The target was a YybH family protein from Caulobacteraceae, shown here as a sequence that may be only one domain of it. The binder was a nanobody of 121 residues. Every structure and every verdict below came from computation; nothing was measured in a laboratory. Residues are numbered sequentially along each chain shown, not by an antibody scheme.

Target sequence: MNRIEMKEFADSWISGWNNHDLDSILAHYEEDIVLYSPMIVPVTGEAKSSVTGRVALRAYWKQALKLAPDLQFDLQSVLLGNDALTILYRNQVGRAASETFVFTEKNLVALSVATYATPQSIEDRRLTAVECQ

Starting binder sequence: QVQLQESGGGLEQPGGSLRLSCATSGVFALMDALGWYRQAPGKQRELVATFLMGLIRKYADFVEGRFTISRDNAKNTVYLQMNGLRPEDTAVYYCHARIDDVLKGKEYDYWGQGTQVTVSS

Predicted structure:
């Protein structure tokens, strides 16, 4: 996947989510896709860390959009790898998130991992030791 | 330090409507939960509705589609639209925010002072 194709994928993925168009999003994915996301438990109520298969993924995402009908993503950056990329974005409340994609030779997503920024206290307690002196 | 201020409570008839507001001093992007709890006299405080991870809405089963949580990110305000009010909805309603500091294994919970909702019997 070249840099132009990676940018086109990222724009399409963000646009698909912002239009709540699951068909457009899922068109990028392999039938046996595996998605890891911390949102699976709160959305499904099931104690599992992944969803496997495009049918199950559609069902999971449909439920997520029902619970988050105002979902909107703001693309921040795209980080490039070999047959992989990461989309950095902010959601509708400004929370930073990332999703990493691993592509097959057909440029379809075989593996995806979603992560979210760590919560912080009102006081930033991850200051360096020098700042804490 | 997150400050939460509720408003919009009052007296209503069965089947009536109220809209609660909670002004927050915090940044929504850092809140792992932001929403509403209630407490009737002699009962434990219970979840009504909340946003989780700034993203998904969760409702208690007793809401039965009657209440809707919403937010205005520009005003740092969360709302609870309460329709089809019943006498059993009578309680003090509290705005709640949670920030989880995963790296330190600490949870911070913030509560407003509460606003009284009374539904006549």
């Amino acid at each position: 996947m070249n840099r132009i194709e990676m940018k086109e994928f990222a724009d399409s993925w963000i646009s698909g989510w912002n239009n709540h168009d699951l068909d457009s999003i899922l068109a990028h994915y392999e039938e046996d896709i595996v998605l890891y996301s911390p949102m699976i438990v709160p959305v499904t109520g099931e104690a599992k860390s992944s969803v496997t298969g495009r049918v199950a993924l559609r069902a999971y995402w449909k439920q997520a959009l029902k619970l988050a009908p105002d979902l909107q993503f703001d693309l921040q950056s795209v980080l490039l790898g070999n047959d992989a990329l990461t989309i950095l974005y902010r959601n509708q409340v400004g929370r930073a998130a990332s999703e990493t994609f691993v592509f097959t030779e057909k440029n379809l997503v075989a593996l995806s991992v979603a992560t979210y920024a760590t919560p912080q206290s009102i006081e930033d307690r991850r200051l360096t030791a020098v700042e804490c002196q | 330090q997150v400050q939460l201020q509720e408003s919009g409570g009052g007296l209503e008839q069965p089947g009536g409507s109220l809209r609660l507001s909670c002004a927050t001093s915090g940044v929504f992007a850092l809140m792992d939960a932001l929403g509403w709890y209630r407490q009737a006299p002699g009962k434990q405080r219970e979840l009504v509705a909340t946003f989780l991870m700034g993203l998904i809405r969760k409702y208690a089963d007793f809401v039965e589609g009657r209440f809707t949580i919403s937010r205005d990110n520009a005003k740092n305000t969360v709302y609870l639209q309460m329709n089809g009010l019943r006498p059993e909805d009578t309680a003090v309603y509290y705005c709640h925010a949670r920030i989880d500091d995963v790296l330190k294994g600490k949870e911070y919970d913030y509560w407003g002072q509460g606003t009284q909702v009374t539904v006549s019997s």

In the starting model, CDR2 lay over a nonpolar patch of the target, where binder Ile56 met target Met39, Pro42, Val43 and Leu67. Beside it, binder Arg57 and framework Arg71 formed salt bridges with target Asp70. CDR1 followed the target strand around Val93, Gly94 and Arg95, with a salt bridge from binder Asp32 to target Arg95. In CDR3, binder Ile99 packed on target Pro119 and Ile122, and binder Tyr108 on target Arg125. This design was the first incumbent.

## Candidate 1: p.Phe28Leu + p.Ile56Met

Both mutations exchanged one nonpolar side chain for another. In the incumbent, Phe28 (CDR1) packed on target Val93, and Ile56 (CDR2) on target Met39, Pro42, Val43 and Leu67. Computed binding went down, and the incumbent stayed. The model placed neither new side chain dependably, so the contacts offer no explanation, and the two mutations cannot be separated.

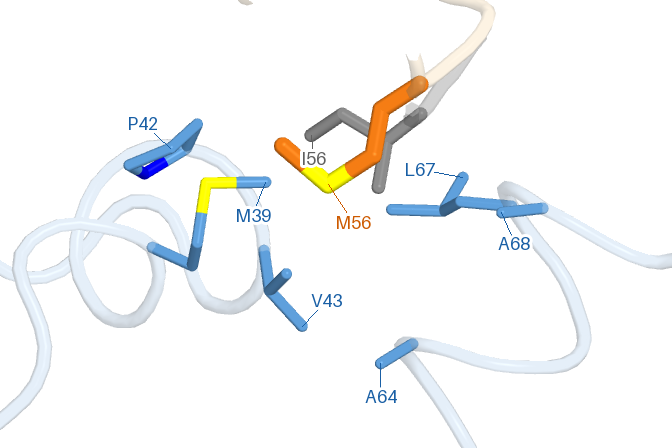
Close-up of p.Ile56Met, with the old side chain in gray, the new one in orange, and target residues Met39, Pro42, Val43, Ala64, Leu67 and Ala68 in blue. In every panel, a dashed line is a polar contact in that particular model; the description keeps to bonds found in a majority of the models.

## Candidate 2: p.Lys104Glu

This mutation reversed a charge in CDR3, at a lysine that had no lasting contact with the target. It was predicted to be tolerated, leaving computed binding about level with the incumbent, which was kept. Glu104 found no steady partner either, though binder Ile99 lost its packing on target Ile122. Probably the charge mattered little because neither side chain was engaged.

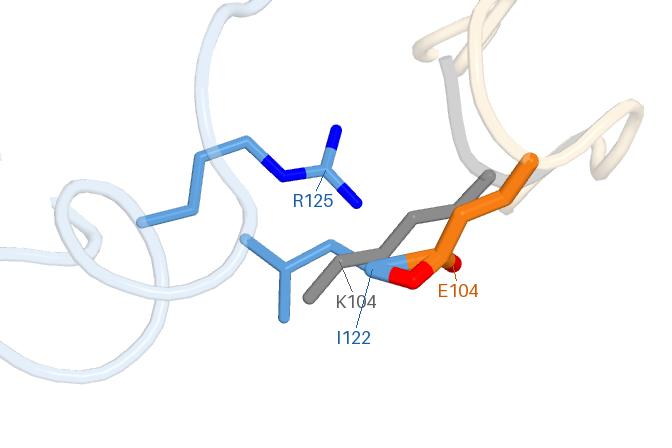
Close-up of p.Lys104Glu with target residues Ile122 and Arg125.

## Candidate 3: p.Ile56Phe

Here the CDR2 isoleucine over target Met39, Pro42, Val43 and Leu67 became a larger, aromatic residue. By the model, the candidate was far more likely to bind than the incumbent, and it took over that role, carrying Phe56 forward. Phe56 kept Met39, Val43 and Leu67 and added target Ala64 and Ala68, while binder Leu52 picked up Pro42. Binder Ile99 again lost Ile122. The likely reason is that the bigger nonpolar ring covered more of a nonpolar surface.

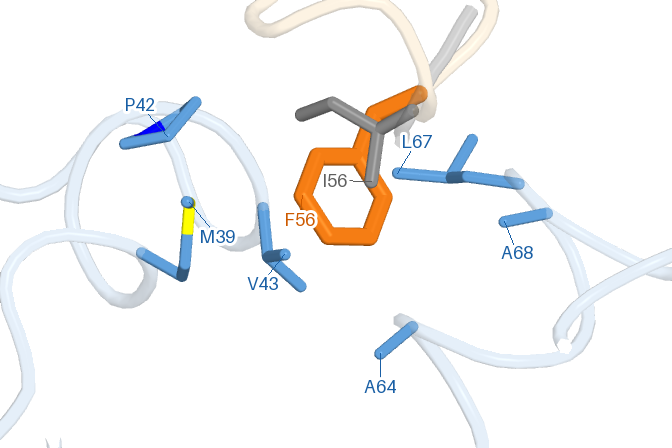
Close-up of p.Ile56Phe with target residues Met39, Pro42, Val43, Ala64, Leu67 and Ala68.

## Candidate 4: p.Asp32Pro

Asp32, in CDR1, formed a salt bridge with target Arg95; proline carries no charge. The mutation was predicted to be damaging, and the incumbent remained. Pro32 had no steady target contact. Nearby, binder Ala29 shifted its packing from target Gly94 and Arg95 to Val93, and the side chain of binder Arg57 lost its hydrogen bond to the backbone of target Leu67. Losing the charge pairing with Arg95 plausibly contributed.

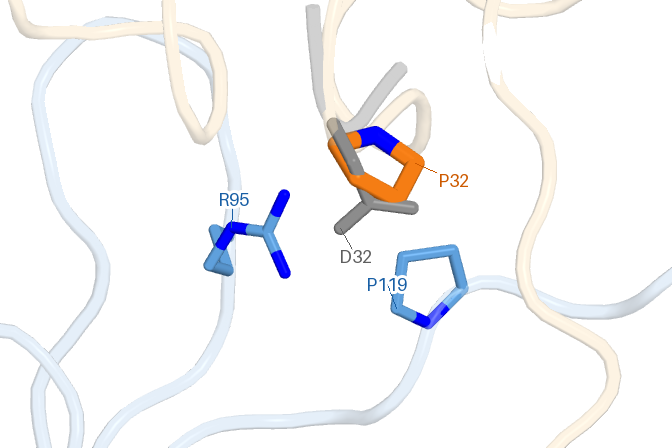
Close-up of p.Asp32Pro with target residues Arg95 and Pro119.

## Candidate 5: p.Leu30Phe + p.Leu55Val

In the incumbent, Leu30 (CDR1) packed on target Pro119, and Leu55 (CDR2) on target Leu71 and Asn91. The pair was predicted to be advantageous, a plain gain, and both mutations were carried forward alongside Phe56. Phe30 still packed on Pro119, whereas Val55 moved to target Ala68, Gln92 and Val93. The smaller valine may have settled better against this strand, but the pair was never split, so neither mutation can claim the gain.

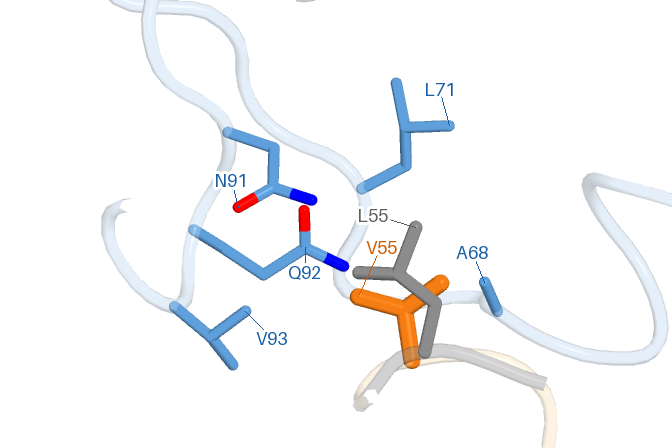
Close-up of p.Leu55Val with target residues Ala68, Leu71, Asn91, Gln92 and Val93.

## Candidate 6: p.Asp32Glu + p.Val55Glu

Asp32 by now made only marginal contact with target Arg95, while Val55 packed on target Ala68, Gln92 and Val93. Together the mutations were computed to be neutral, and the incumbent was retained. Glu32 had no steady contact, but Glu55 formed hydrogen bonds with target Asn91 and Gln92. Those polar contacts may have offset the lost nonpolar packing.

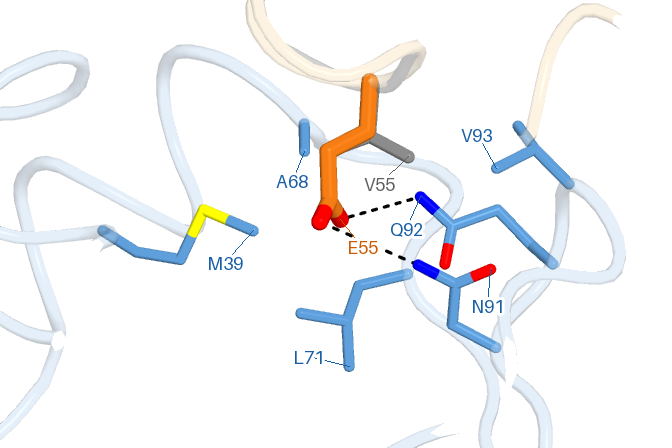
Close-up of p.Val55Glu with target residues Met39, Ala68, Leu71, Asn91, Gln92 and Val93.

## Candidate 7: p.Arg57Tyr

Arg57, in CDR2, formed a salt bridge with target Asp70 and a backbone-to-backbone hydrogen bond with target Leu67. Its replacement by tyrosine was computed to be unfavorable, so the incumbent held. Tyr57 kept the backbone bond and packed on target Pro69, but the salt bridge was gone. Tyrosine has no positive charge to pair with Asp70, which is the likeliest cause.

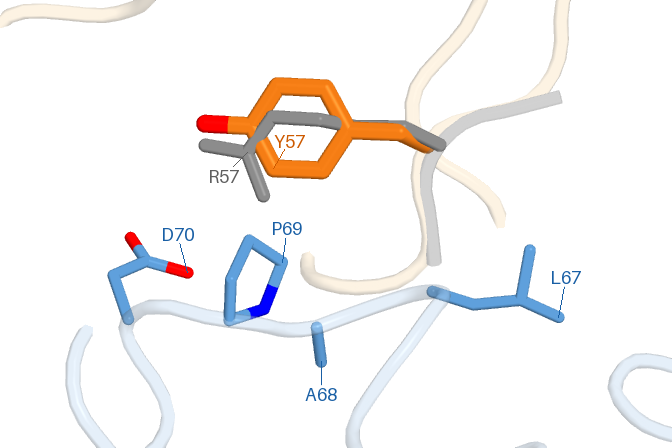
Close-up of p.Arg57Tyr with target residues Leu67, Ala68, Pro69 and Asp70.

## Candidate 8: p.Phe56Pro + p.Leu103Arg

Phe56 packed on target Met39, Val43, Ala64, Leu67 and Ala68; Leu103, in CDR3, packed on target Gln120. The double mutation was predicted to be severely damaging and was not adopted. Neither new side chain could be positioned with confidence. Proline lacks the aromatic ring that had covered the nonpolar patch, a plausible factor, though the arginine's share is unknown.

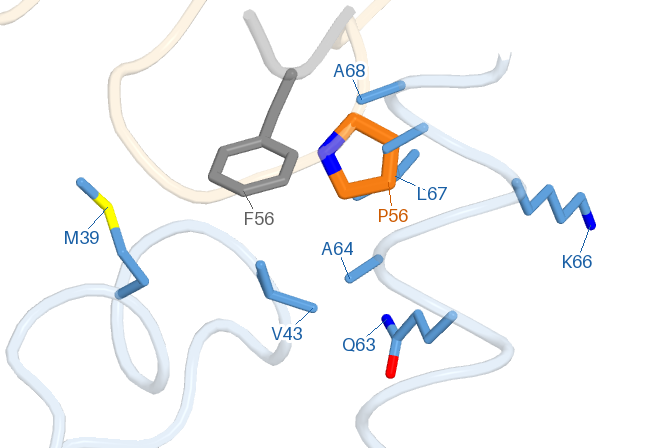
Close-up of p.Phe56Pro, the variant laid onto the earlier design's pose, with target residues Met39, Val43, Gln63, Ala64, Lys66, Leu67 and Ala68.

## Candidate 9: p.Met31Asp + p.Val55Thr

Met31 (CDR1) made a backbone hydrogen bond to target Arg95, and Val55 packed on target Ala68, Gln92 and Val93. By the model, the candidate was less likely to bind, and the incumbent stayed. Asp31 formed a salt bridge with target Arg125, Thr55 a hydrogen bond with target Asn91, and binder Tyr108 packed on target Ile122. Binder Ala29 lost its packing on Arg95. Perhaps the new polar contacts did not repay the lost ones; which mutation cost more is unresolved.

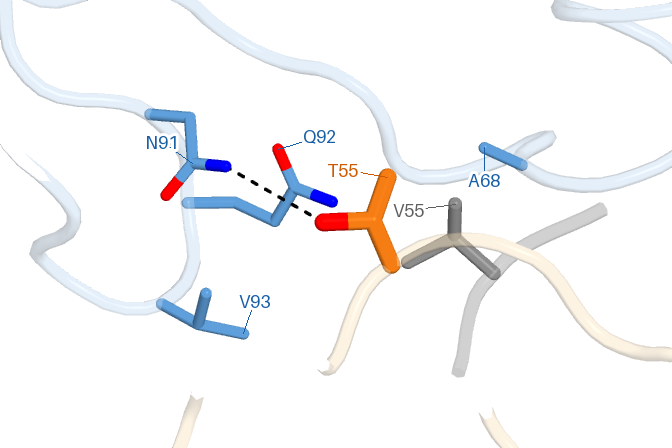
Close-up of p.Val55Thr with target residues Ala68, Asn91, Gln92 and Val93.

## Candidate 10: p.Phe30Met + p.Phe56Trp

Phe30 packed on target Pro119, and Phe56 on target Met39, Val43, Ala64, Leu67 and Ala68. Computed binding went down sharply, and neither mutation was kept. Met30 touched Pro119 and Gln120. Trp56 gave up Val43 and reached target Tyr116, while binder Val55 exchanged Val93 for Asn91. Tryptophan's extra bulk may have disturbed the fit, although the paired change at position 30 clouds that reading.

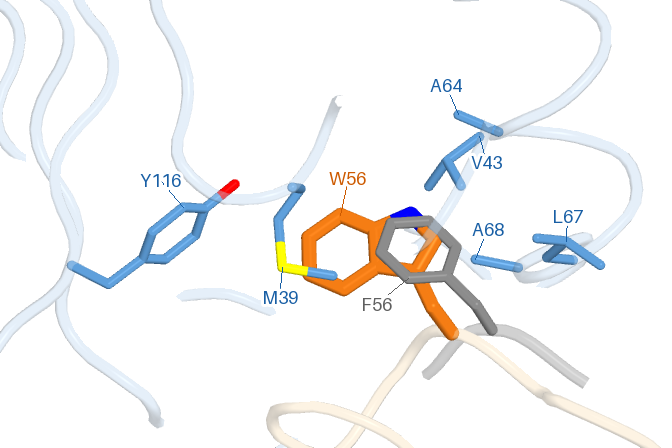
Close-up of p.Phe56Trp with target residues Met39, Val43, Ala64, Leu67, Ala68 and Tyr116.

## Candidate 11: p.Phe30Asn

This mutation put a smaller, polar side chain where Phe30 packed on target Pro119. It was predicted to be harmless: computed binding hardly moved, and the incumbent was kept. Asn30 still packed on Pro119. Binder Asp101 gained a hydrogen bond with target Ser121, while binder Leu103 let go of target Gln120. The retained contact with Pro119 may explain the tolerance.

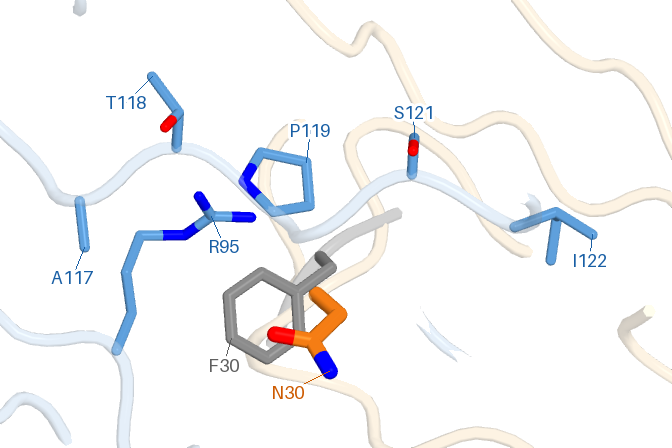
Close-up of p.Phe30Asn with target residues Arg95, Ala117, Thr118, Pro119, Ser121 and Ile122.

## Candidate 12: p.Phe30Leu + p.Phe56Tyr

Again Phe30 sat on target Pro119 and Phe56 on target Met39, Val43, Ala64, Leu67 and Ala68. The pair was predicted to be very harmful, and the incumbent remained. Yet Tyr56 packed on the same target residues as Phe56, and Leu30 added Ile122 to Pro119. Binder Val55 again traded Val93 for Asn91. The contacts do not account for so large a drop; tyrosine's polar hydroxyl in nonpolar surroundings is one possible cause.

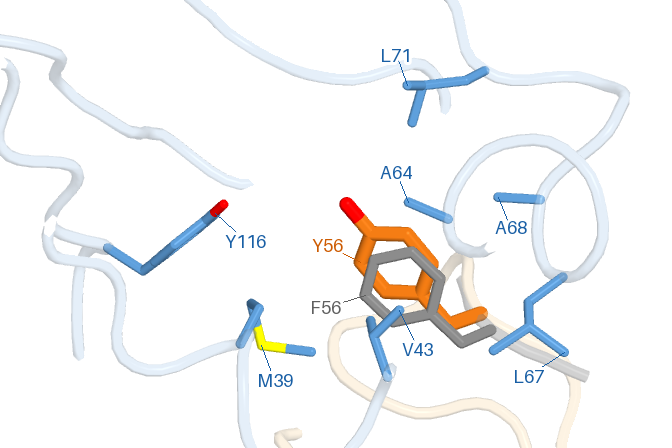
Close-up of p.Phe56Tyr with target residues Met39, Val43, Ala64, Leu67, Ala68, Leu71 and Tyr116.

## Candidate 13: p.Leu34Ile + p.Asp101Leu

Leu34 (CDR1) had no steady target contact, and Asp101 (CDR3) only grazed target Gln120. The pair was computed to be favorable, a plain improvement, and both mutations joined the incumbent. Ile34 still made no steady contact, whereas Leu101 packed on target Pro119, Ser121 and Ile122. Binder Phe30 now packed on target Asp124, Arg125 and Leu127, and binder Ile99 left Pro119. Leucine's nonpolar contacts probably helped, but the two mutations were not tested apart.

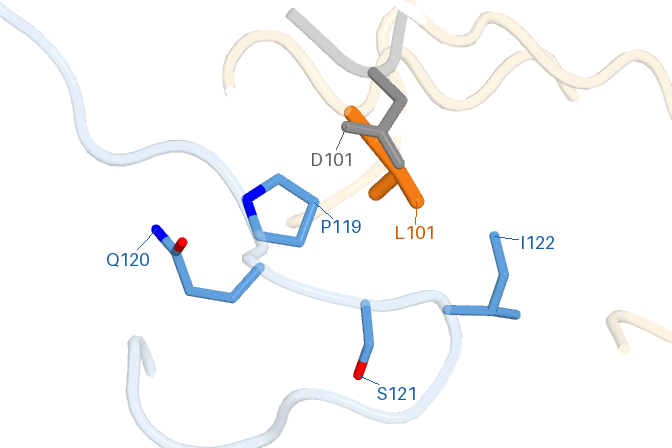
Close-up of p.Asp101Leu with target residues Pro119, Gln120, Ser121 and Ile122.

## Candidate 14: p.Val55His

Val55 now packed on target Gln92 and Val93, and histidine is both larger and more polar. The mutation was predicted to be strongly damaging, and the incumbent stayed. The model gave His55 no reliable placement, so the contacts cannot show why; poor accommodation of the ring is only a possibility.

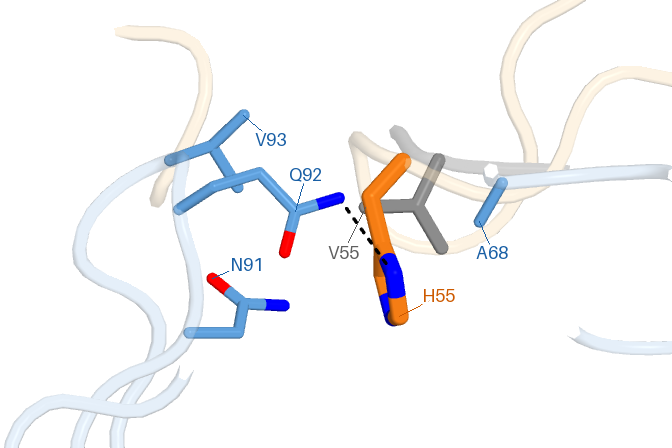
Close-up of p.Val55His with target residues Ala68, Asn91, Gln92 and Val93.

## Candidate 15: p.Phe30Trp

Phe30 packed on target Asp124, Arg125 and Leu127 when it was exchanged for the larger tryptophan. Computed binding stayed about where it was, and the incumbent was retained. Trp30 kept Leu127 and otherwise turned to target Ala117, Thr118 and Pro119. One set of packing contacts seemingly replaced another.

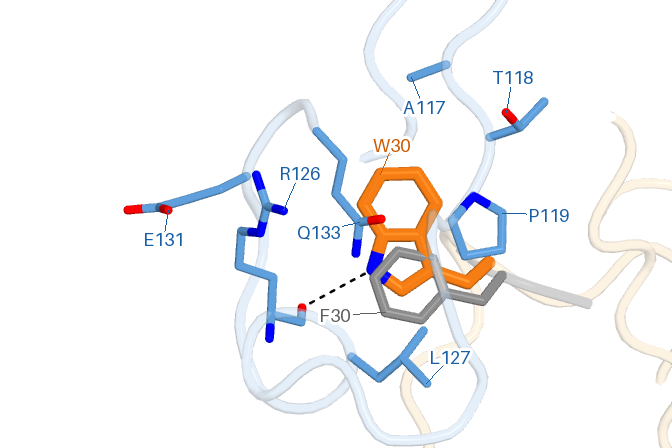
Close-up of p.Phe30Trp with target residues Ala117, Thr118, Pro119, Arg126, Leu127, Glu131 and Gln133.

## Candidate 16: p.Asp32Tyr + p.Phe56Arg

Asp32 had marginal contact with target Arg95, and Phe56 packed on target Met39, Val43, Ala64, Leu67 and Ala68. By the model, the candidate was far less likely to bind, and the incumbent was kept. The binder adopted a different pose, with Tyr32 on target Ile122 and Arg56 without a steady contact. A charged side chain suits a nonpolar patch poorly, a likely factor, though the mutations were not separated.

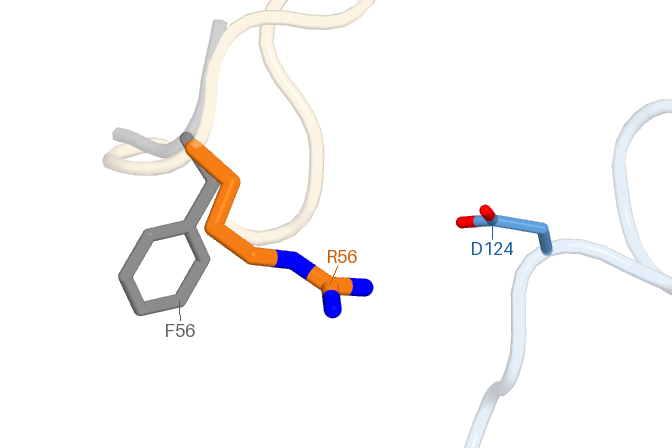
Close-up of p.Phe56Arg, the old binder laid onto the new pose, with target residue Asp124.

## The resulting design

The overall best was the incumbent established by candidate 13. It carried p.Leu30Phe + p.Leu34Ile + p.Leu55Val + p.Ile56Phe + p.Asp101Leu, and was computed to be far more favorable than the starting design, with a confidently predicted interface.

Final binder sequence: QVQLQESGGGLEQPGGSLRLSCATSGVFAFMDAIGWYRQAPGKQRELVATFLMGVFRKYADFVEGRFTISRDNAKNTVYLQMNGLRPEDTAVYYCHARIDLVLKGKEYDYWGQGTQVTVSS

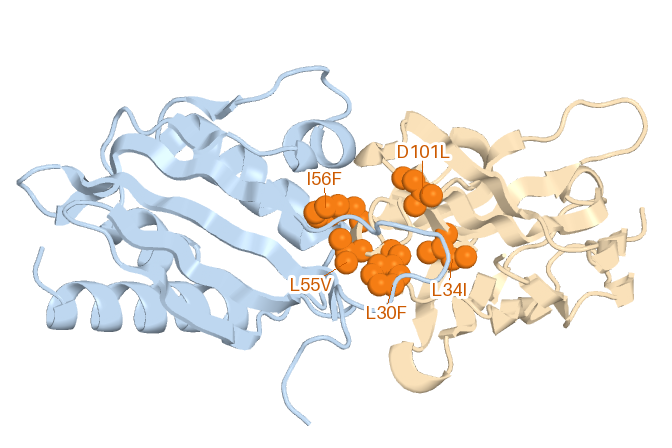
The whole final complex, target in pale blue and binder in pale orange, with the side chains that differ from the start as orange spheres.

## What this target wanted from a binder

The predictions favored phenylalanine at binder position 56, over the nonpolar patch of target Met39, Val43, Ala64, Leu67 and Ala68. Phenylalanine far outdid isoleucine in a direct comparison. Methionine, proline, tryptophan, tyrosine and arginine all fared poorly there, though each came with a second mutation.

At position 57 they favored a positive charge facing target Asp70. At position 55, beside target Gln92 and Val93, valine belonged to an improving pair and histidine alone was strongly disfavored. Glutamate was tolerated in a pair, so polarity by itself was not excluded. Aspartate at position 32 was favored over proline, while glutamate passed in that same tolerated pair.

Position 30 was permissive: phenylalanine, asparagine and tryptophan scored alike in the single swaps. A nonpolar residue at 101, near target Pro119 and Ile122, looked promising, but its benefit was never separated from that of p.Leu34Ile. Above all, the predictions advised against disturbing Phe56 or placing histidine at 55.